# Antibody contacts with the loops of HypA

The site on the bacterial hydrogenase maturation factor HypA posed a mixed chemical problem. Its loops set acidic side chains right beside phenylalanines, so an antibody Fv had to accommodate charge and cover hydrophobic surface within the same small area.

Target sequence: MHEMAIAQSIIEIVEREARKHNSSGVRKVKVQIGEFSGVVKEALEFSFEIAKSGTVAENAELEIEIVEFKARCKVCGFEINGVDDFNLFCSRCGDPMEIVSGREMRVEYIEIE

Starting Fv: VH: QVQLQQSGADLVRPGASVKLSCTASGFTITGYHIHWVKQRPEQGLEWIGRIYPGFGNTKYAPKFQDKATLTADTSSNTAYLQLSSLTSEDTAVYYCGRPYRIASWGQGTTLTVSS VL: DIVMTQSQKLMSTSVGDRVSITCKASQIIELLLAWYQQKPGQSPKPLIYLTSRRQTGVPDRFTGSGSGTDFTLTINNVQSDDLADYFCLQSYSPTNTFGAGTKLELK

In silico complex, binder last:
Amino acid sequence: MHEMAIAQSIIEIVEREARKHNSSGVRKVKVQIGEFSGVVKEALEFSFEIAKSGTVAENAELEIEIVEFKARCKVCGFEINGVDDFNLFCSRCGDPMEIVSGREMRVEYIEIE
Amino acid sequence: QVQLQQSGADLVRPGASVKLSCTASGFTITGYHIHWVKQRPEQGLEWIGRIYPGFGNTKYAPKFQDKATLTADTSSNTAYLQLSSLTSEDTAVYYCGRPYRIASWGQGTTLTVSS
Amino acid sequence: DIVMTQSQKLMSTSVGDRVSITCKASQIIELLLAWYQQKPGQSPKPLIYLTSRRQTGVPDRFTGSGSGTDFTLTINNVQSDDLADYFCLQSYSPTNTFGAGTKLELK
């Protein structure tokens, strides 16, 4: 359900972008999905296959880039990457971390035919 | 390949101290938290604490604050768990691990405290 | 400390069944919940991190879900190889905590 709503939103964006370029076909849709977004990649892929039917994106390949979790301490500037360090408290000073990336859910680009 | 290799089984007397080791290969420990977990026979998993070897910072579960000391030697890429004032309650298997996306856990070290 | 409650200590099932193992946090922990599988004599095996993301090599019949305080590990089409203990772990707090575990066994 959640991923279906996201897939439908992606299709709406793709249709708007295709109209701006007077294109009737889209070959690829590139999206960014954050590690900390709660989105299940496989469920979004399934939902996109359903949502794209009868649209300008009917024959489009969905390419999903998983964006790694990244956070920075607001106090001391220490940064962590999401690879094996999902820690919301700074290892140097103990203050809360600010999430810099990993919550993304956006269309990066499309490729038209 | 990310791996953690733990020291072998140990048999110690009550009242003694022991230092268990956990050597990493396939990554450098200074960029990650290394966690330690205790499991007594036929019991669940208990989180002991973690160390960030890059800064030497530690966090402990309250139960282990006065029992465990976590250290690391970055030159040998090895983390250590020291347990003090051993009693029969410390008889357990001890695991070290790097959790999250590329999780890797050691094979465990069996510690037996026997009079 | 954040208490993680696995109210089901023991669950009996049959091969082919769907089972759901629950884990409840004493406070909101966002998505910072992991699941581990453990068979006798073995190290804990990571299954799920960030509530719903499968570790590499974990079959897709294992799914994680939940939010806030209520989390679930679902095993579809249970295989005999899935008979094990299952533990949840929160990493929201700097002091992590495990649930007490749920044993899955055959009827």
């Amino acid at each position: 359900m959640h991923e279906m709503a996201i897939a439908q939103s992606i299709i709406e964006i793709v249709e708007r972008e295709a109209r701006k370029h007077n294109s009737s076909g889209v070959r690829k849709v590139k999206v960014q999905i954050g590690e900390f977004s709660g989105v299940v990649k496989e469920a979004l892929e399934f939902s996109f296959e359903i949502a794209k039917s009868g649209t300008v994106a009917e024959n489009a390949e969905l390419e999903i880039e998983i964006v790694e979790f990244k956070a920075r301490c607001k106090v001391c500037g220490f940064e962590i990457n999401g690879v094996d360090d999902f820690n919301l408290f700074c290892s140097r000073c103990g203050d809360p971390m600010e999430i810099v990336s990993g919550r993304e859910m956006r269309v990066e680009y499309i490729e038209i035919e | 390949q990310v791996q953690l290799q733990q020291s072998g089984a140990d048999l110690v007397r009550p009242g003694a101290s022991v230092k268990l080791s956990c050597t990493a290969s396939g990554f450098t420990i200074t960029g990650y938290h290394i966690h330690w977990v205790k499991q007594r026979p036929e019991q669940g998993l208990e989180w002991i604490g973690r160390i960030y070897p890059g800064f030497g910072n530690t966090k402990y579960a309250p139960k282990f604050q006065d029992k465990a000391t976590l250290t690391a030697d970055t030159s040998s890429n090895t983390a250590y768990l020291q347990l003090s004032s051993l009693t029969s309650e410390d008889t357990a298997v001890y695991y070290c691990g790097r959790p999250y996306r590329i999780a890797s856990w050691g094979q465990g070290t069996t510690l037996t405290v026997s009079s | 400390d954040i208490v993680m409650t696995q109210s089901q200590k023991l669950m009996s099932t049959s091969v082919g069944d769907r089972v759901s193992i629950t884990c409840k946090a004493s406070q909101i922990i966002e998505l910072l919940l992991a699941w581990y599988q453990q068979k006798p004599g073995q190290s804990p095996k990571p299954l799920i991190y960030l509530t719903s993301r499968r570790q590499t090599g974990v079959p897709d019949r294992f799914t994680g879900s939940g939010s806030g305080t209520d989390f679930t590990l679902t095993i579809n089409n249970v295989q005999s190889d899935d008979l094990a203990d299952y533990f949840c772990l929160q990493s929201y707090s700097p002091t992590n905590t495990f649930g007490a575990g749920t044993k899955l066994e055959l009827k």

All structures were computed, as was every verdict on whether binding rose, fell or held; nothing was measured. Numbering runs sequentially along each chain rather than following an antibody scheme. Each candidate was built from, and compared with, the best design at that point, called the parent sequence.

## CDR-H3 and its neighbors

Heavy-chain Y32K+Y100M was predicted to boost binding greatly. In CDR-H1, K32 lay against target D85, whereas the tyrosine had touched D84. In CDR-H3, M100 kept contact with target D84, D85 and F86 but gave up a hydrogen bond to the F86 backbone. Positive charge and a flexible hydrophobic side chain plausibly suited this acidic, partly aromatic loop, though their contributions could not be separated. This became the parent sequence.

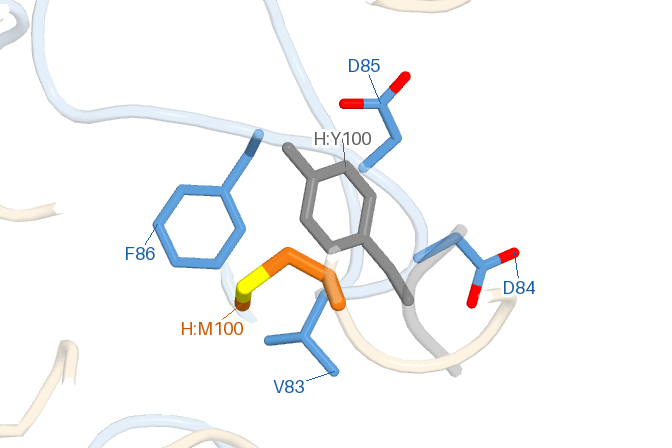
Heavy-chain Y100M beside target V83, D84, D85 and F86, with the old side chain gray, the new one orange and target residues blue. Only one of the repeated predictions is pictured each time, with dashes for its possible hydrogen bonds; only those that persist from model to model count as bonds in the text.

Heavy-chain M100V with light-chain S52Y was computed to be unfavorable. The shorter valine reached only target D84, losing D85 and F86. In CDR-L2, Y52 covered target G38, V39 and V40 and hydrogen-bonded to the G38 backbone, apparently without compensating. Neither mutation was kept.

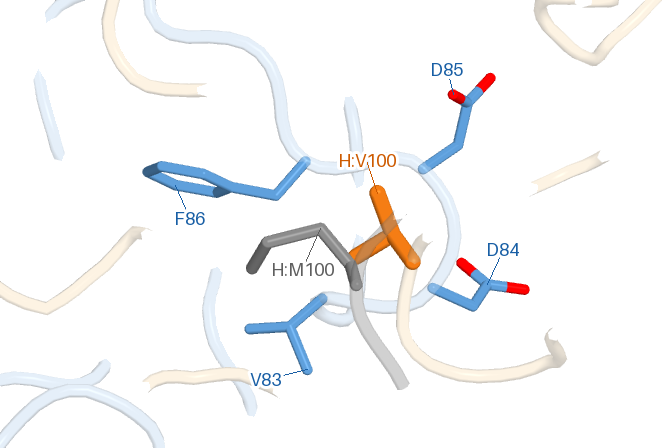
Heavy-chain M100V with target V83, D84, D85 and F86.

Heavy-chain I102Q with light-chain L50F was predicted to diminish binding. Q102 touched target V83 instead of D84. The CDR-L2 leucine had spanned target F36, V83 and F86, whereas the rigid ring met E35, F36 and F69, perhaps fitting the hydrophobic cluster less well. The parent sequence stood.

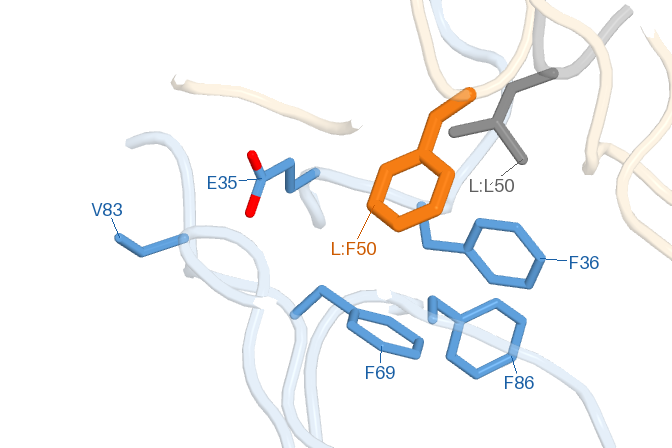
Light-chain L50F among target E35, F36, F69, V83 and F86.

The candidate with heavy-chain F55D+I102K was predicted to bind far more weakly and was dropped. In CDR-H2, D55 formed a salt bridge with target R92 but surrendered the ring's packing against F78, S91 and R92. K102 only grazed target D84. Complementary charges seemed a poor exchange for close nonpolar contact.

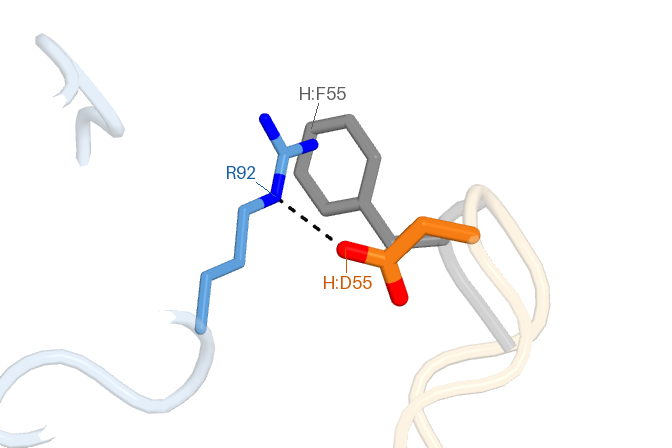
Heavy-chain F55D near target R92, with the old binder overlaid on the new pose.

Heavy-chain I102H with light-chain E30L+L50D was predicted to be severely damaging, and was also discarded. H102 stayed against target D84 and added a backbone hydrogen bond. In CDR-L1, however, L30 traded a salt bridge with target R103 for contact with F36. D50 largely withdrew from the hydrophobic cluster and put a negative charge near target E35, a likely mismatch.

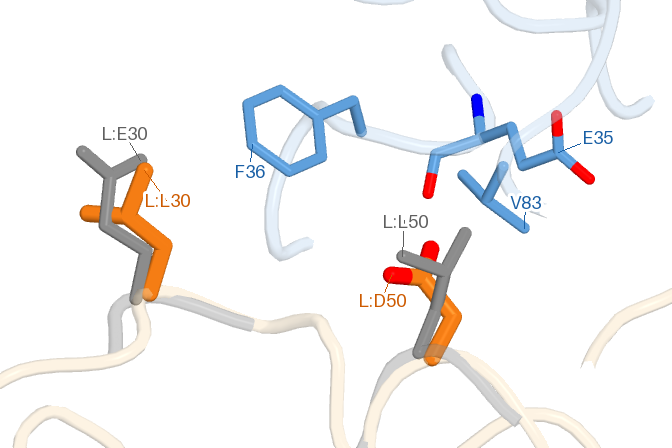
Light-chain L50D and E30L with target E35, F36 and V83, the old binder overlaid on the new pose.

Heavy-chain F55Y+R101F with light-chain Y92W was computed to be strongly unfavorable. F101 lay against target V83, D84 and F86 but lacked the arginine's salt bridge and backbone hydrogen bond to D84, a plausible cost. Y55 retained only target R92, while W92 in CDR-L3 met target L88 as the tyrosine had. None was retained.

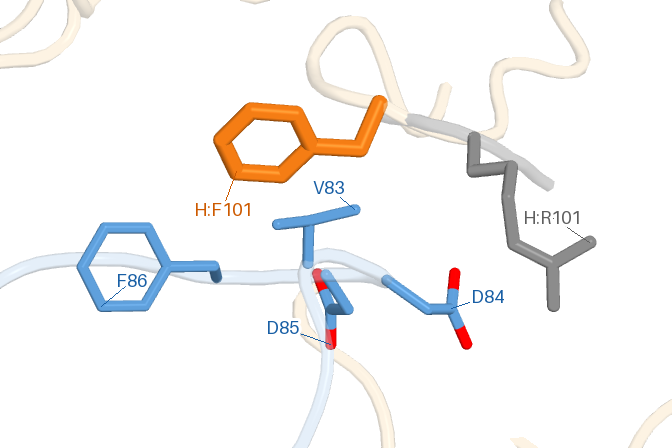
Heavy-chain R101F with target V83, D84, D85 and F86.

## The light-chain loops and CDR-H1

Light-chain T51V+P94Q was predicted to be tolerated, leaving binding about the same. Neither residue at position 51 made steady contact, and Q94 rested against target F89 as the proline had. With no clear gain, the parent sequence was unchanged.

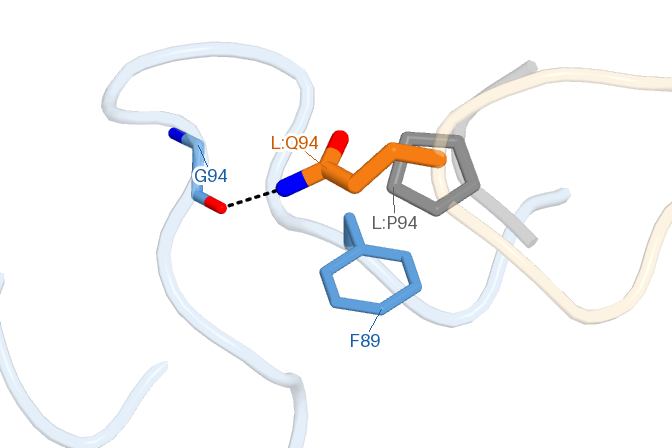
Light-chain P94Q beside target F89 and G94.

Light-chain L32Y+S52N was predicted to diminish binding sharply and was set aside. Y32 kept the leucine's partners, target F36, F86 and L88, and N52 gained a hydrogen bond to the target G38 backbone. These contacts did not explain the decline. The bulkier ring may have shifted the fit, since heavy-chain R101 and I102 both lost interactions with target D84.

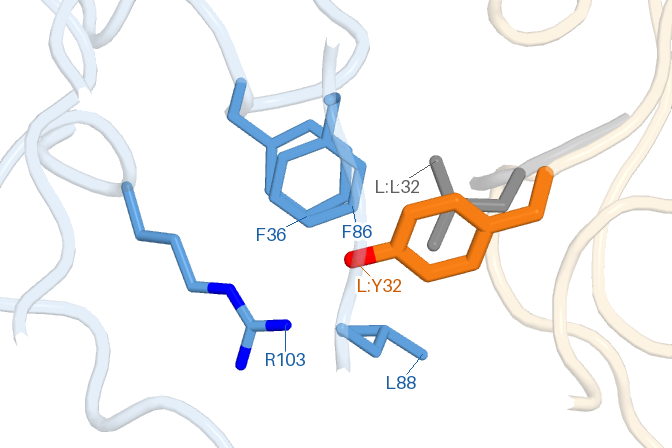
Light-chain L32Y among target F36, F86, L88 and R103.

Heavy-chain K32Q with light-chain S93G was computed to be unfavorable. The neutral glutamine only brushed target D85, while position 93 remained marginal to target F89. Heavy-chain M100 and light-chain L50 both lost target F86, suggesting that the loop had loosened. The parent sequence was kept.

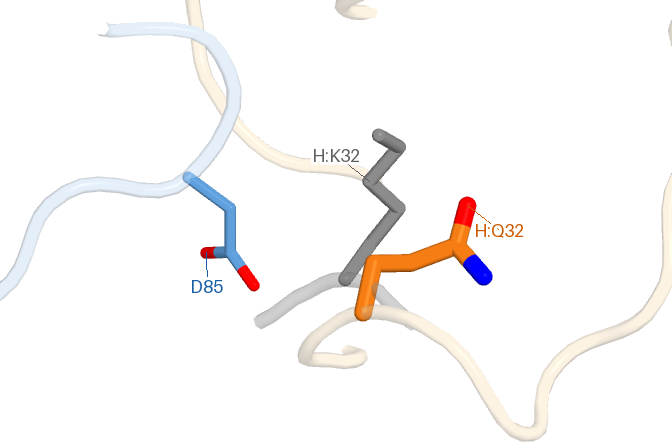
Heavy-chain K32Q next to target D85.

The heavy-chain H33S+Y52Q candidate was predicted to bind more weakly and went no further. The histidine had hydrogen-bonded to target D85, N87 and S91, whereas serine reached only D85. In CDR-H2, Q52 hydrogen-bonded to target D85 and S91 but abandoned F78. The polar replacements apparently could not match the two rings.

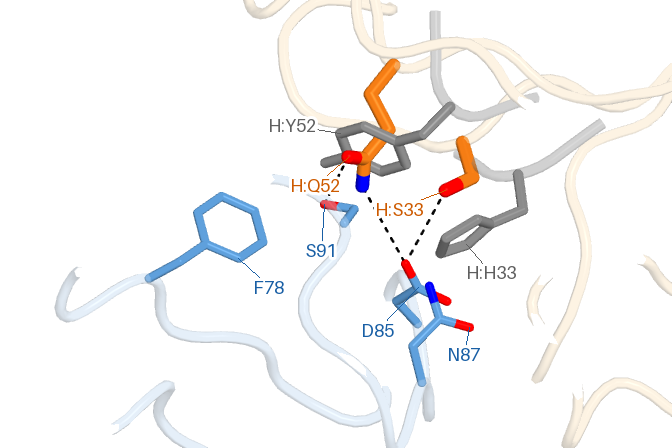
Heavy-chain H33S and Y52Q with target F78, D85, N87 and S91.

Light-chain L31F+Y92I was predicted to be damaging. F31 lay along target S37 and G38, leaving the F36 contact that leucine had made, and I92 scarcely reached target L88. Both mutations thus reduced their position's contact with a hydrophobic side chain, which may explain the result. Neither was carried forward.

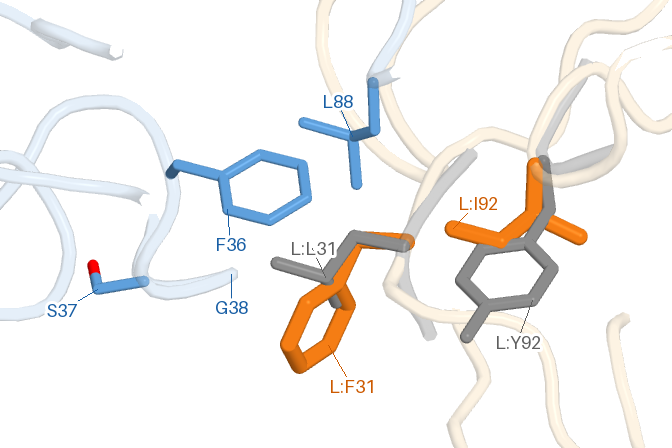
Light-chain L31F and Y92I with target F36, S37, G38 and L88.

## The heavy-chain backbone and CDR-H2

Heavy-chain P99L+I102L with light-chain P94Q was predicted to be advantageous. L99 gave up the proline's contact with target D85, but L102 stayed against target D84 and added a main-chain hydrogen bond to it. Heavy-chain R101 made a similar bond to target V83. Q94 still met target F89 and had earlier appeared in a neutral candidate, so the gain may have come from a better-aligned CDR-H3 backbone. All three mutations entered the parent sequence.

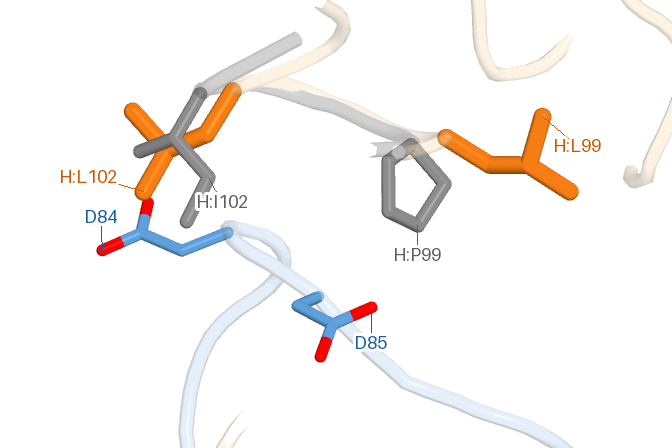
Heavy-chain I102L and P99L beside target D84 and D85.

Heavy-chain N57F with light-chain R53Q was predicted to boost binding. F57 kept the contact with target S91, now offering a broader, nonpolar face. Q53 hydrogen-bonded to the target backbone at V39, whereas the arginine had done so at E35. Meanwhile, heavy-chain R50 gained a hydrogen bond to target N87, and heavy-chain Y52 regained target F78. The benefit could not be assigned to either mutation, and both were adopted.

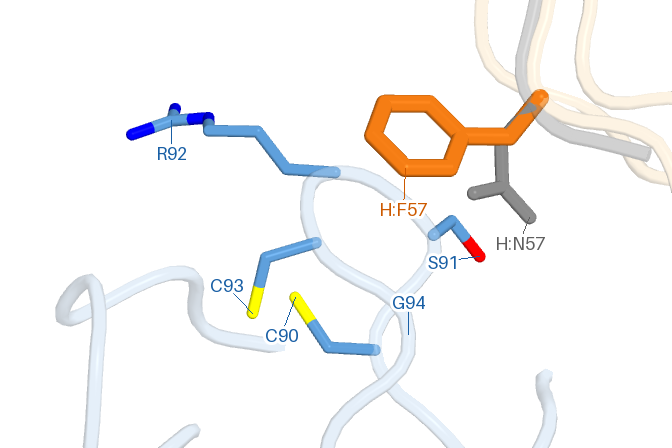
Heavy-chain N57F with target C90, S91, R92, C93 and G94.

## The surface around target F36 and F86

Heavy-chain K32G with light-chain L31F+L50M was computed to be highly unfavorable. G32, like the lysine in this parent sequence, hardly touched target D85, but it removed a positive charge near the acidic loop. F31 again missed target F36, while M50 preserved the leucine's partners. Heavy-chain H33 and R50 also lost contacts with target N87. The candidate was rejected.

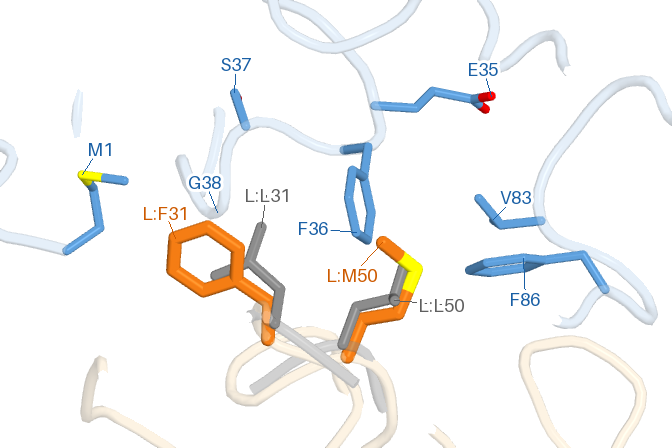
Light-chain L50M and L31F with target M1, E35, F36, S37, G38, V83 and F86.

With heavy-chain L102Q and light-chain L50Y, the Fv was predicted to bind much more weakly. Q102 still touched target D84 but lost the main-chain hydrogen bond. Y50 met target E35 and F36 and let go of V83 and F86, echoing the earlier phenylalanine. The parent sequence remained in place.

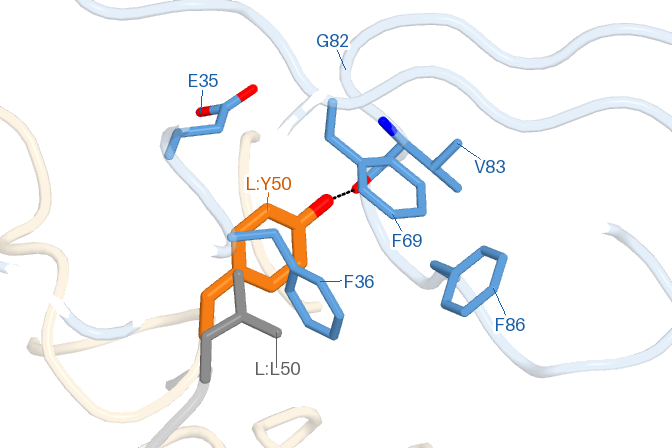
Light-chain L50Y among target E35, F36, F69, G82, V83 and F86.

Light-chain L32I+L50F was predicted to diminish binding greatly and was not kept. I32 held target F36 and L88 but lost F86, and F50 exchanged target V83 for E35. Since both replacements were hydrophobic, shape probably mattered here as well as polarity.

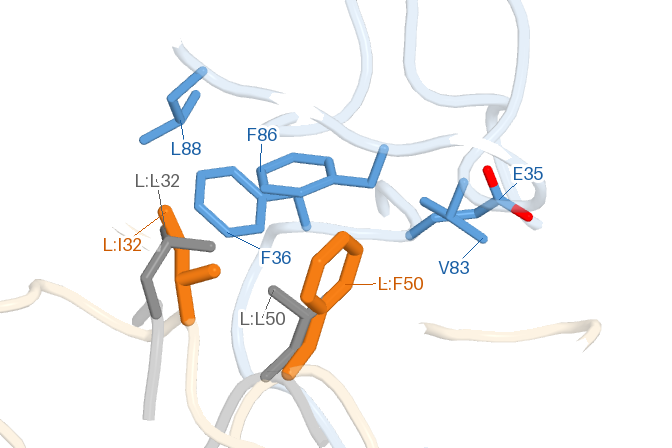
Light-chain L50F and L32I with target E35, F36, V83, F86 and L88.

## The whole interface

The best design carried heavy-chain Y32K+N57F+P99L+Y100M+I102L and light-chain R53Q+P94Q. It was predicted to bind far more tightly than the starting Fv, with a confidently modelled interface.

Final Fv: VH: QVQLQQSGADLVRPGASVKLSCTASGFTITGKHIHWVKQRPEQGLEWIGRIYPGFGFTKYAPKFQDKATLTADTSSNTAYLQLSSLTSEDTAVYYCGRLMRLASWGQGTTLTVSS VL: DIVMTQSQKLMSTSVGDRVSITCKASQIIELLLAWYQQKPGQSPKPLIYLTSQRQTGVPDRFTGSGSGTDFTLTINNVQSDDLADYFCLQSYSQTNTFGAGTKLELK

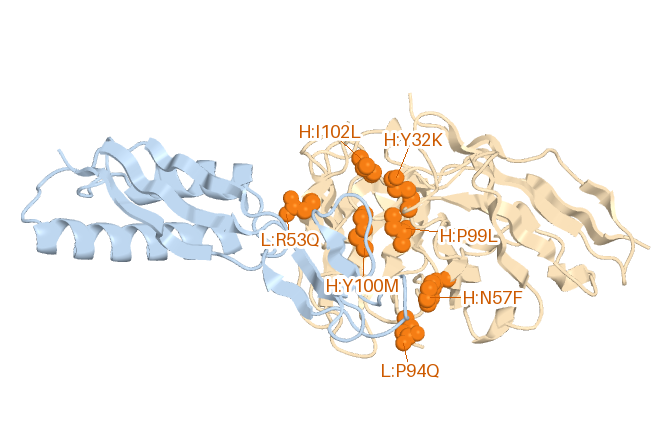
The final complex, with the target pale blue, the binder pale orange and side chains that differ from the start shown as orange spheres.

Because mutations always came in groups, the preferences at single positions remain inferences. At the target's acidic loop, the predictions favored positive charge and backbone pairing. Heavy-chain R98 and R101 formed salt bridges with target D85 and D84, with heavy-chain K32 nearby, while R101 and L102 paired with the target main chain. Heavy-chain H33 and R50 supplied hydrogen bonds along target D85, N87 and S91, and the long, nonpolar heavy-chain M100 reached target F86.

For the hydrophobic surface of target F36, V83, F86 and L88, the predictions favored leucines at light-chain 31, 32 and 50, flanked by light-chain Y92 against target L88 and light-chain E30 opposite target R103. Around target F78, S91 and R92, they favored aromatic rings at heavy-chain 52, 55 and 57.

The models argued against enlarging or reshaping those light-chain leucines, placing an acid at light-chain 50, putting a polar side chain at heavy-chain 102, or removing the positive charges near the target's aspartates. Above all, they disfavored giving up well-fitted packing for a new salt bridge or hydrogen bond.